User: What surface does this minibinder cover on its target, an ImmA/IrrE family metallo-endopeptidase from Carnobacterium?

Target: MKDKANAIIKFYNSNNVTRIIDYLGIILLKSNLGNVKGFLQFYNNRYIIHVNHNIENESEIDMVIAHELAHYFLHKNMNCFEFNSNSLYFEDKIEKEANLFASELLLTDNMLLEEFIYLESFTIKDISNYFNLSYELVELKFETLKLDDSFFKEYKERTFEGEF

Starting binder: MTQEQKQAMFTQLRRVFGLSKRTANRIVAALDATDDYDERANILKDGLAEKGPSDQMIKFLLLYIS

Predicted complex (target, then binder):
């Protein structure tokens, strides 16, 4: 997910999801969806990202857009013909991939490394507040960072400089 | 309903609402058995009752099969 998200950020020169969907010609529509936060629709030869109008927090709106954008890039042609068994496991994987993609798109390694001096002693909740991102998204980002040697190698290089 | 409409509706029911394959197929079959808009809207409302879609969300779903 990180490599895919980074490639998209590099191609569009932005991780601003409203700019990305605008470049893609994806329509953003806010309406009453009931208990549904958002969804991706293909209709009349256009892609539409729907966001529930009761979501007023702009950070949460961006997270919904990023999640649906994952489905656009990764899953837009997905159908049941690819799975003849145990579809529940596959659906959990699809949503986990969308969440992982959203976390990598909205909270990049460079964002963390650029603010390192301020973030070193921060909790997940503090980082969530600092970037105005959900606790769950930040938690997921750091879960993936535990498996990423390149991030911690650069972190160590920055922390080993200059002490005598 | 065309095969394309059935597949699009099935995919949305599975992905957006997390319905089982069996439940999604049952709803699509019920939608295919009638061409009446109000009957189709009620089929979706009843089938998705536990998921809590709005009336507007039901209208968006019906665009796939209109």

Advisor: It covers several strands rich in hydrophobic side chains, an adjoining loop and a neighbouring helical region. The 66-residue binder meets them mainly through helices 1 and 4. All structures and binding outcomes here come from prediction, and none is measured. Each trial is compared with the baseline, the best design so far.

User: The first trial puts asparagine in place of Phe60. This helix 4 residue rests against the target's Leu29, Ser31, Leu33, Phe39 and His50, and its backbone hydrogen bonds to Gln41. Would the binder bind any differently?

Advisor: Yes, far more weakly, the prediction says, with no reliable bound arrangement. Asparagine is probably too small and polar for this largely hydrophobic patch.

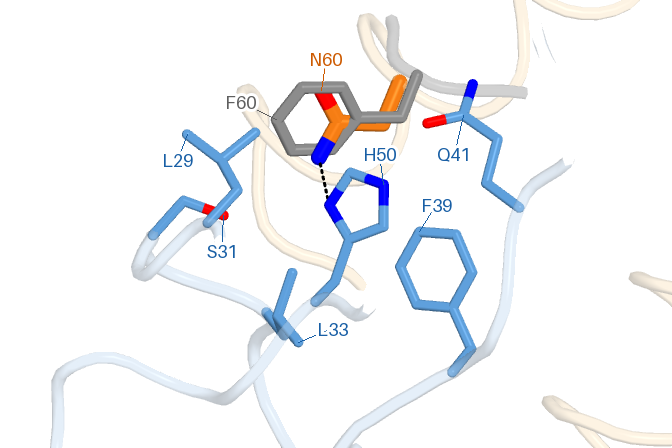
Asparagine in place of Phe60 near the target's Leu29, Leu33 and Phe39, with the old side chain gray, the new one orange and target residues blue. Only one of the repeated predictions is pictured each time, with dashes for its possible hydrogen bonds; only those that persist from model to model count as bonds in the text.

User: Arg15, on binder helix 1, lies against the target's His71. Could tyrosine in place of Arg15 boost affinity?

Advisor: No, it is predicted to reduce binding. The binder's placement becomes uncertain, perhaps because a rigid, neutral ring cannot mimic the long, charged arginine.

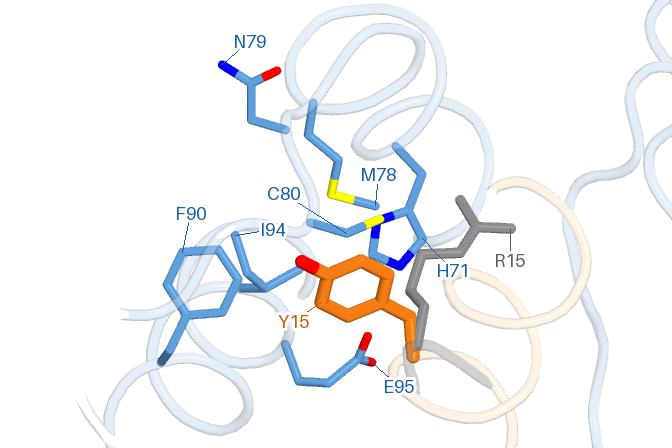
Tyrosine in place of Arg15, near the target's His71, Asn79 and Glu95.

User: Ala8, on the same helix, has no lasting target contact. In what direction, if any, would glutamine in place of Ala8 move binding?

Advisor: Predicted binding stays about level. Glutamine finds no steady partner either, which may be why. Binder Gln7 loses contact with target Asn79, and binder Arg14 loses its hydrogen bond to target Ser87, at no evident cost. Alanine stays.

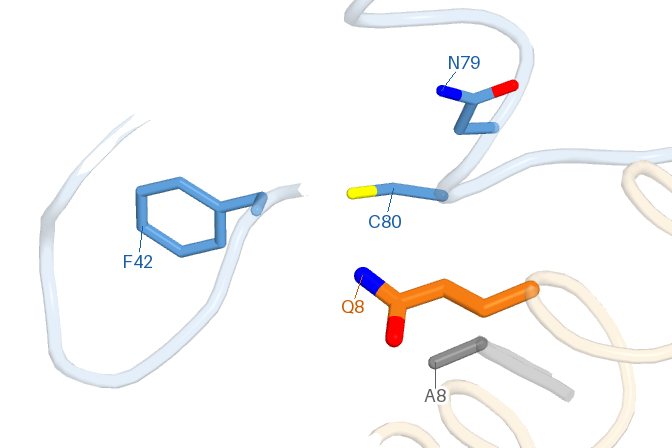
Glutamine in place of Ala8, with the target's Phe42, Asn79 and Cys80.

User: Leu63, on binder helix 4, leans on the target's Tyr43. Would binding be better or worse with histidine in place of Leu63?

Advisor: Worse, by prediction, and no dependable complex emerges. The tyrosine ring probably suits a greasy neighbour better than a polar one.

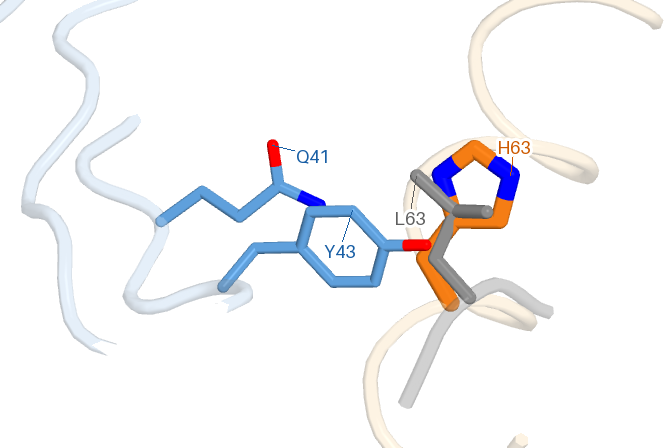
Histidine in place of Leu63, beside the target's Gln41 and Tyr43.

User: Does binding survive histidine in place of Phe60, the ring covering the target's Leu29, Leu33 and Phe39?

Advisor: No, it is expected to weaken greatly, leaving the binder without a clear position. A flat ring alone seems insufficient, as histidine is smaller and more polar than phenylalanine.

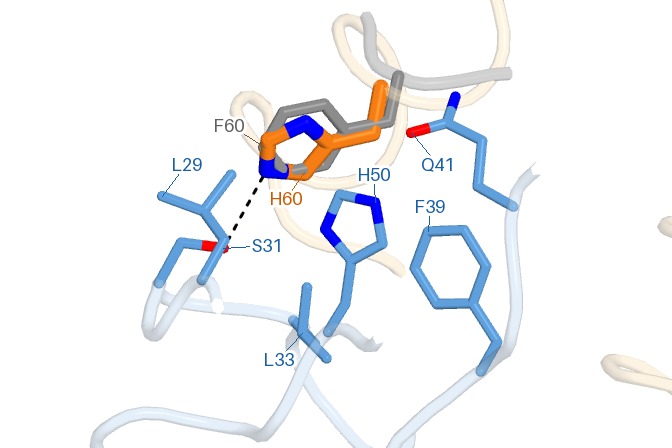
Histidine in place of Phe60, among the target's Leu29, Leu33, Phe39 and His50.

User: Phe17, on binder helix 1, touches the target's Val36. Give a verdict on histidine in place of Phe17: tighter, looser or the same?

Advisor: Looser, as modelled, with no trustworthy docking. Valine's side chain offers no hydrogen bond, so a polar ring probably gives up water there for little return.

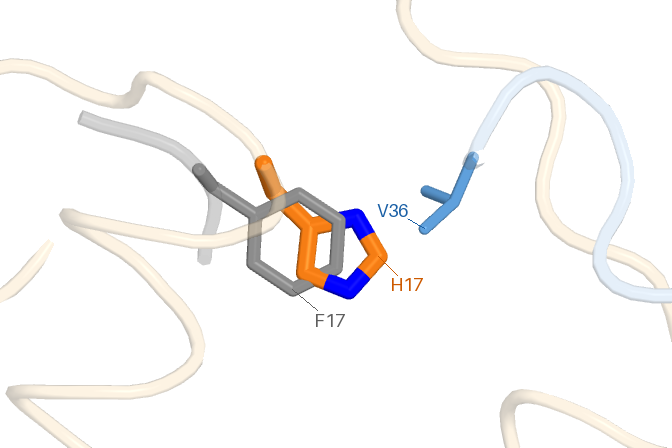
Histidine in place of Phe17, next to the target's Val36.

User: Gln7, on binder helix 1, meets the target's Asn79 and Phe81. Would isoleucine in place of Gln7 leave the binder binding any differently?

Advisor: Yes, more strongly in the prediction. Ile7 nestles against the target's Asn79, Cys80 and Phe83. Binder Phe10 shifts from target Cys80 to Glu82 and Phe83, binder Thr11 reaches target Asn79, and binder Arg14 loses its hydrogen bond to target Ser87. The gain plausibly comes from a hydrophobic cluster forming around Phe83. This design becomes the baseline.

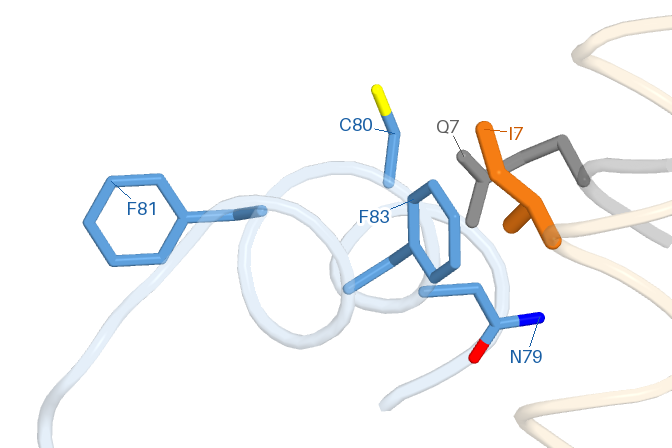
Isoleucine in place of Gln7, with the target's Asn79, Cys80, Phe81 and Phe83.

User: Gly52, in a binder loop, makes a backbone-to-backbone hydrogen bond with the target's Asn35. Could phenylalanine in place of Gly52 boost affinity?

Advisor: No, computed binding falls sharply, and the complex is poorly defined. A bulky ring may keep the two backbones apart.

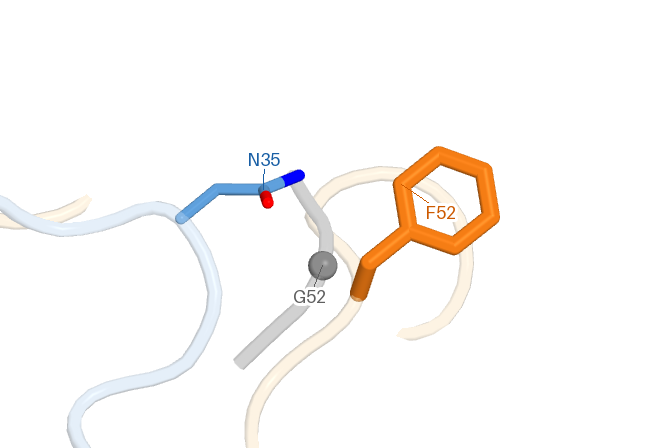
Phenylalanine in place of Gly52, by the target's Asn35.

User: At that same contact with the target's Asn35, which way, if any, would serine in place of Gly52 move binding?

Advisor: Steeply downward in the prediction, again without a settled placement. Since even a small side chain is costly, the loop may need a backbone shape that only glycine adopts easily.

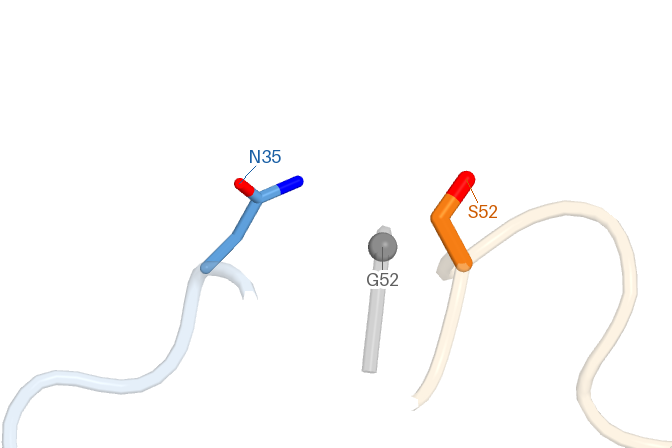
Serine in place of Gly52, by the target's Asn35.

User: Next in that loop, Pro53 only grazes the target's Leu33 and Gly34. Would binding be better or worse with methionine in place of Pro53?

Advisor: Much worse, according to the prediction, which cannot place the binder reliably. Such light contacts don't explain it. Proline's rigidity might position binder Gly52 and Ser54 for their hydrogen bonds to the target.

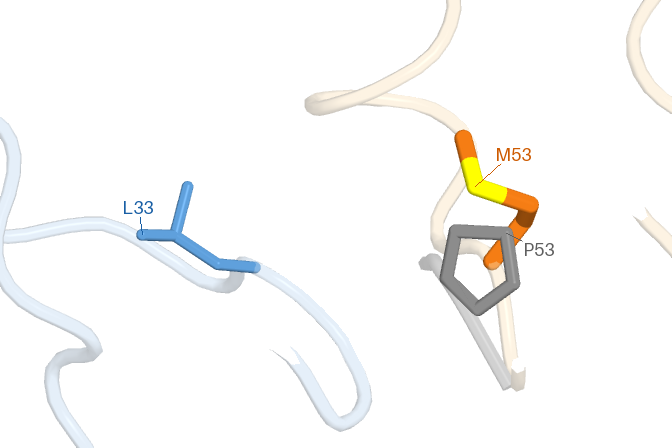
Methionine in place of Pro53, near the target's Leu33.

User: Gln56, on binder helix 4, just brushes the target's Asn32. Does binding survive alanine in place of Gln56 intact?

Advisor: No, modelled binding weakens severely, and no convincing complex forms. The faint original contact doesn't account for so large a loss.

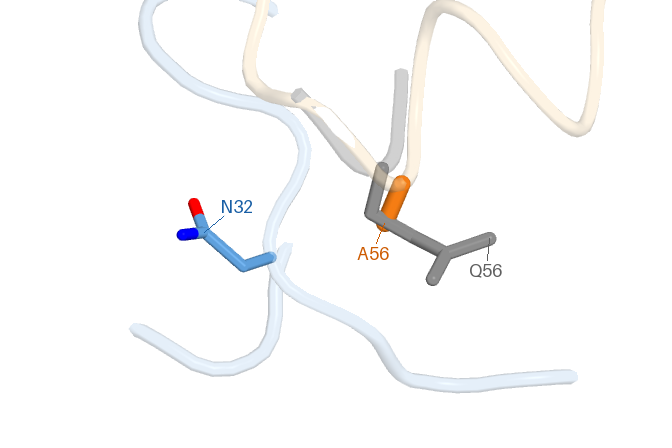
Alanine in place of Gln56, near the target's Asn32.

User: In this baseline, binder Phe60 still covers the target's Leu29, Ser31, Leu33, Phe39 and His50. What is the verdict on serine in place of Phe60?

Advisor: Far looser, as predicted, with the binding geometry unresolved. Serine presumably leaves most of that hydrophobic surface bare.

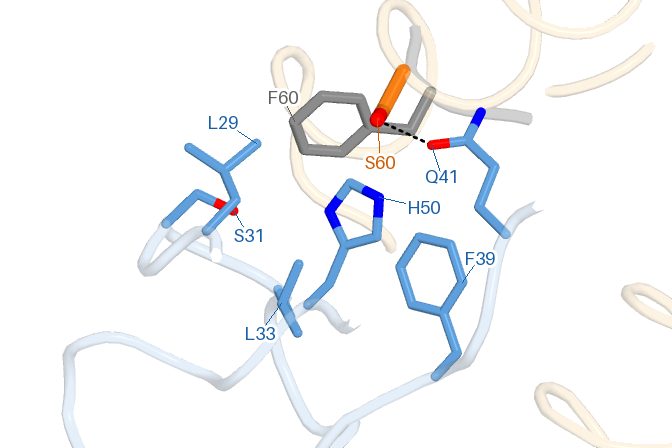
Serine in place of Phe60, facing the target's Leu29, Leu33, Phe39 and His50.

User: Would lysine in place of Gln56, at its glancing contact with the target's Asn32, make any difference?

Advisor: Yes, binding is expected to be much weaker, with no clear docking. Neither a short nonpolar side chain nor a long charged one substitutes, so glutamine may have a role that its target contacts don't reveal.

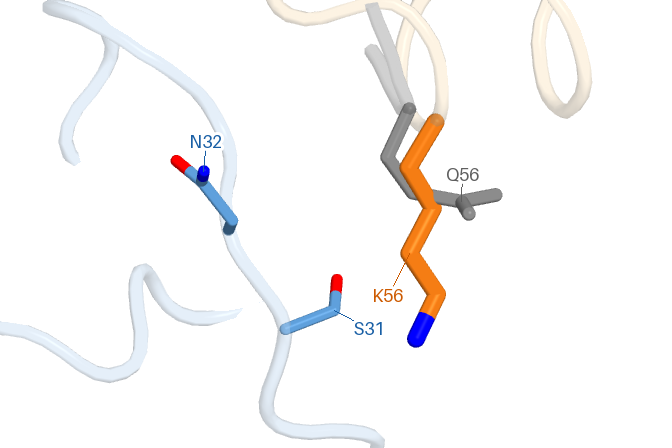
Lysine in place of Gln56, near the target's Ser31 and Asn32.

User: Could leucine in place of Gly52, where the backbone bonds to the target's Asn35, boost affinity?

Advisor: No, predicted binding drops heavily, and the binder has no assured position. As with phenylalanine and serine, adding a side chain probably crowds or strains the loop.

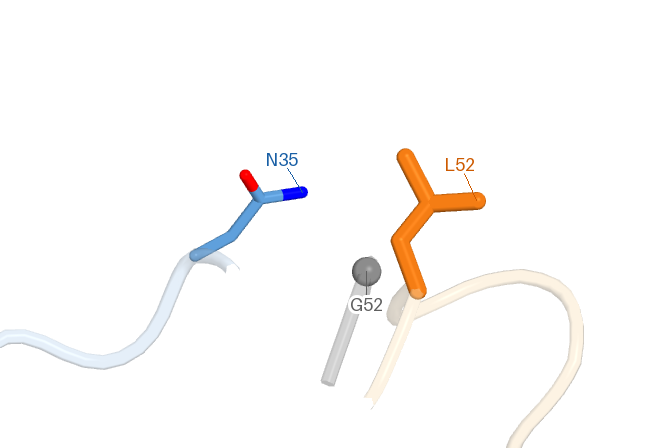
Leucine in place of Gly52, by the target's Asn35.

User: Binder Arg15 now touches the target's His71, His75 and Ile94 and hydrogen bonds to Asn79. Which way, if any, would tyrosine in place of Arg15 move binding from this baseline?

Advisor: Far downward, as computed, with no credible bound structure. The penalty is larger than in the earlier trial, possibly because arginine now has more interactions to lose.

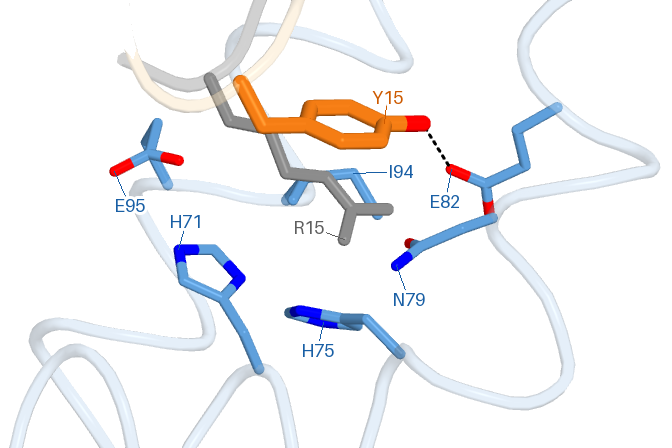
Tyrosine in place of Arg15, among the target's His71, His75, Asn79 and Ile94.

User: Tyr64, on binder helix 4, rests on the target's Gln41. Would binding be better or worse with aspartate in place of Tyr64?

Advisor: Much better, the prediction says. Asp64 hydrogen bonds to Gln41. Elsewhere, binder Lys21 gains contact with target Ser85 and Asn86, while binder Arg14 loses a salt bridge to target Glu82. A carboxylate readily accepts hydrogen bonds from an amide, so it may suit Gln41 better than a bulky ring does. Asp64 joins Ile7 in the baseline.

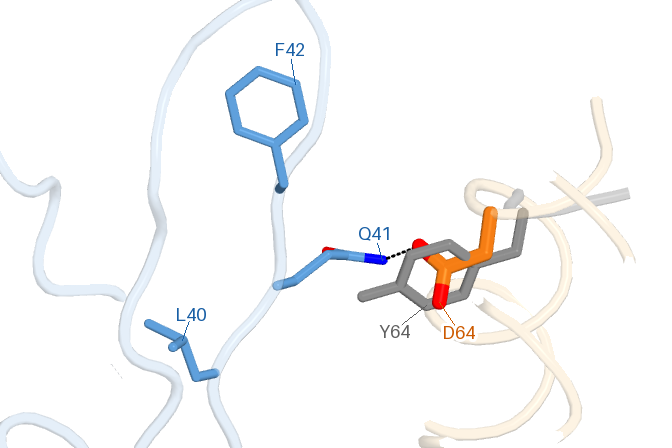
Aspartate in place of Tyr64, beside the target's Leu40, Gln41 and Phe42.

User: Val16, on binder helix 1, sits against the target's Val36 and Phe39. Does binding survive isoleucine in place of Val16?

Advisor: Yes, predicted binding is about unchanged. Isoleucine touches the same residues, so its extra carbon seems to fit without adding much. The baseline keeps valine.

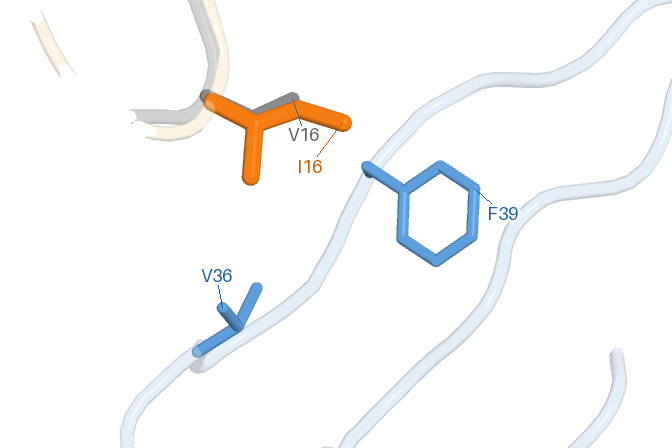
Isoleucine in place of Val16, with the target's Val36 and Phe39.

User: Binder Phe60 retains its patch around the target's Leu33 and Phe39, and its backbone bonds to Gln41. Is threonine in place of Phe60 tighter, looser or the same?

Advisor: Far looser in the model, which gives no firm placement. Like asparagine, histidine and serine, threonine probably offers too little nonpolar surface.

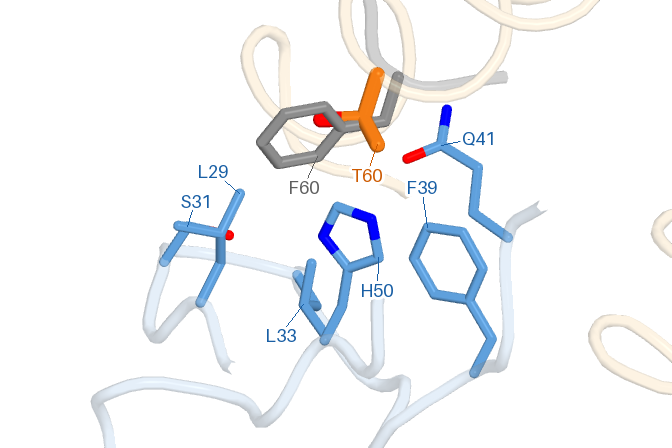
Threonine in place of Phe60, facing the target's Leu29, Leu33, Phe39 and Gln41.

User: Met9, on binder helix 1, makes no consistent target contact. Would isoleucine in place of Met9 leave the binder binding any differently?

Advisor: Yes, more strongly, by prediction, although Ile9 has no steady target contact either. Binder Lys6 now touches target Phe83, and binder Arg14 regains its salt bridge to target Glu82, while binder Lys21 no longer packs against target Ser85 and Asn86. No direct contact explains the gain, though the replacement may subtly adjust how helix 1 sits. Ile9 is carried forward.

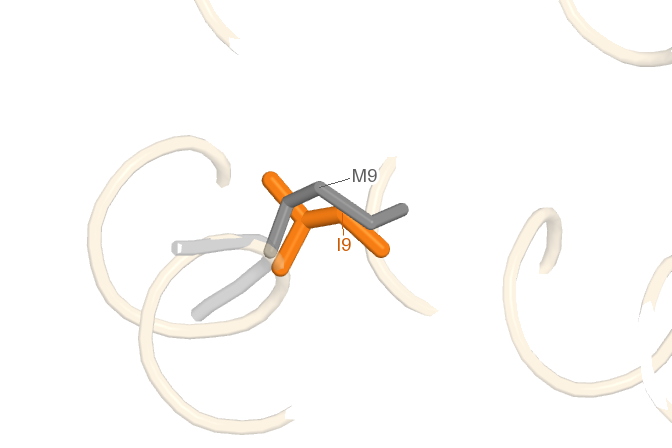
Isoleucine in place of Met9, with no target residue close enough to draw.

User: Which design is best overall?

Advisor: The one combining Ile7, Ile9 and Asp64. It is predicted to bind far better than the starting design, with a confidently modelled interface.

Final binder: MTQEQKIAIFTQLRRVFGLSKRTANRIVAALDATDDYDERANILKDGLAEKGPSDQMIKFLLLDIS

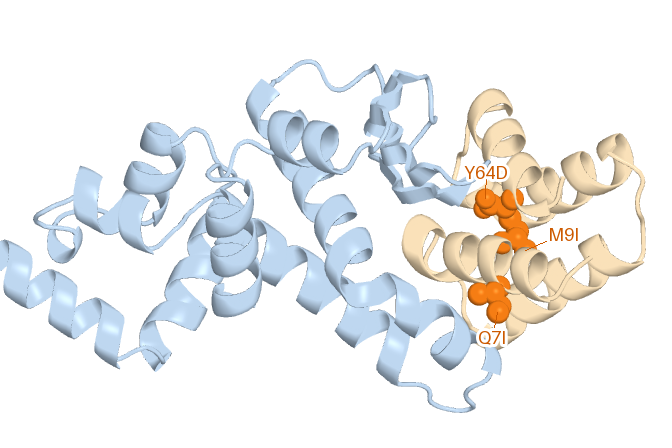
The whole final complex, with the target pale blue, the binder pale orange and side chains that differ from the start as orange spheres.

User: What does this target want from a binder?

Advisor: The predictions favor hydrophobic cover for its strands and adjoining loop. That means binder Phe60 over target Leu29, Leu33 and Phe39, binder Leu63 against target Tyr43, and binder Phe17 against target Val36, with valine or isoleucine at binder position 16.

In the helical region, they favor binder Ile7 beside target Phe83, and binder Arg15 hydrogen bonding to target Asn79 and the His75 backbone. Binder Arg14 forms salt bridges with target Glu82 and Glu91, though no trial tests it. Elsewhere they favor a short hydrogen bond acceptor, binder Asp64, facing target Gln41, and isoleucine at binder position 9, apparently for indirect reasons.

They disfavor smaller, polar residues at binder positions 17 and 60, histidine at 63 and tyrosine at 15. They also favor keeping the binder's Gly52, Pro53 and Gln56, where every replacement tried sharply lowers predicted binding despite little side-chain contact with the target.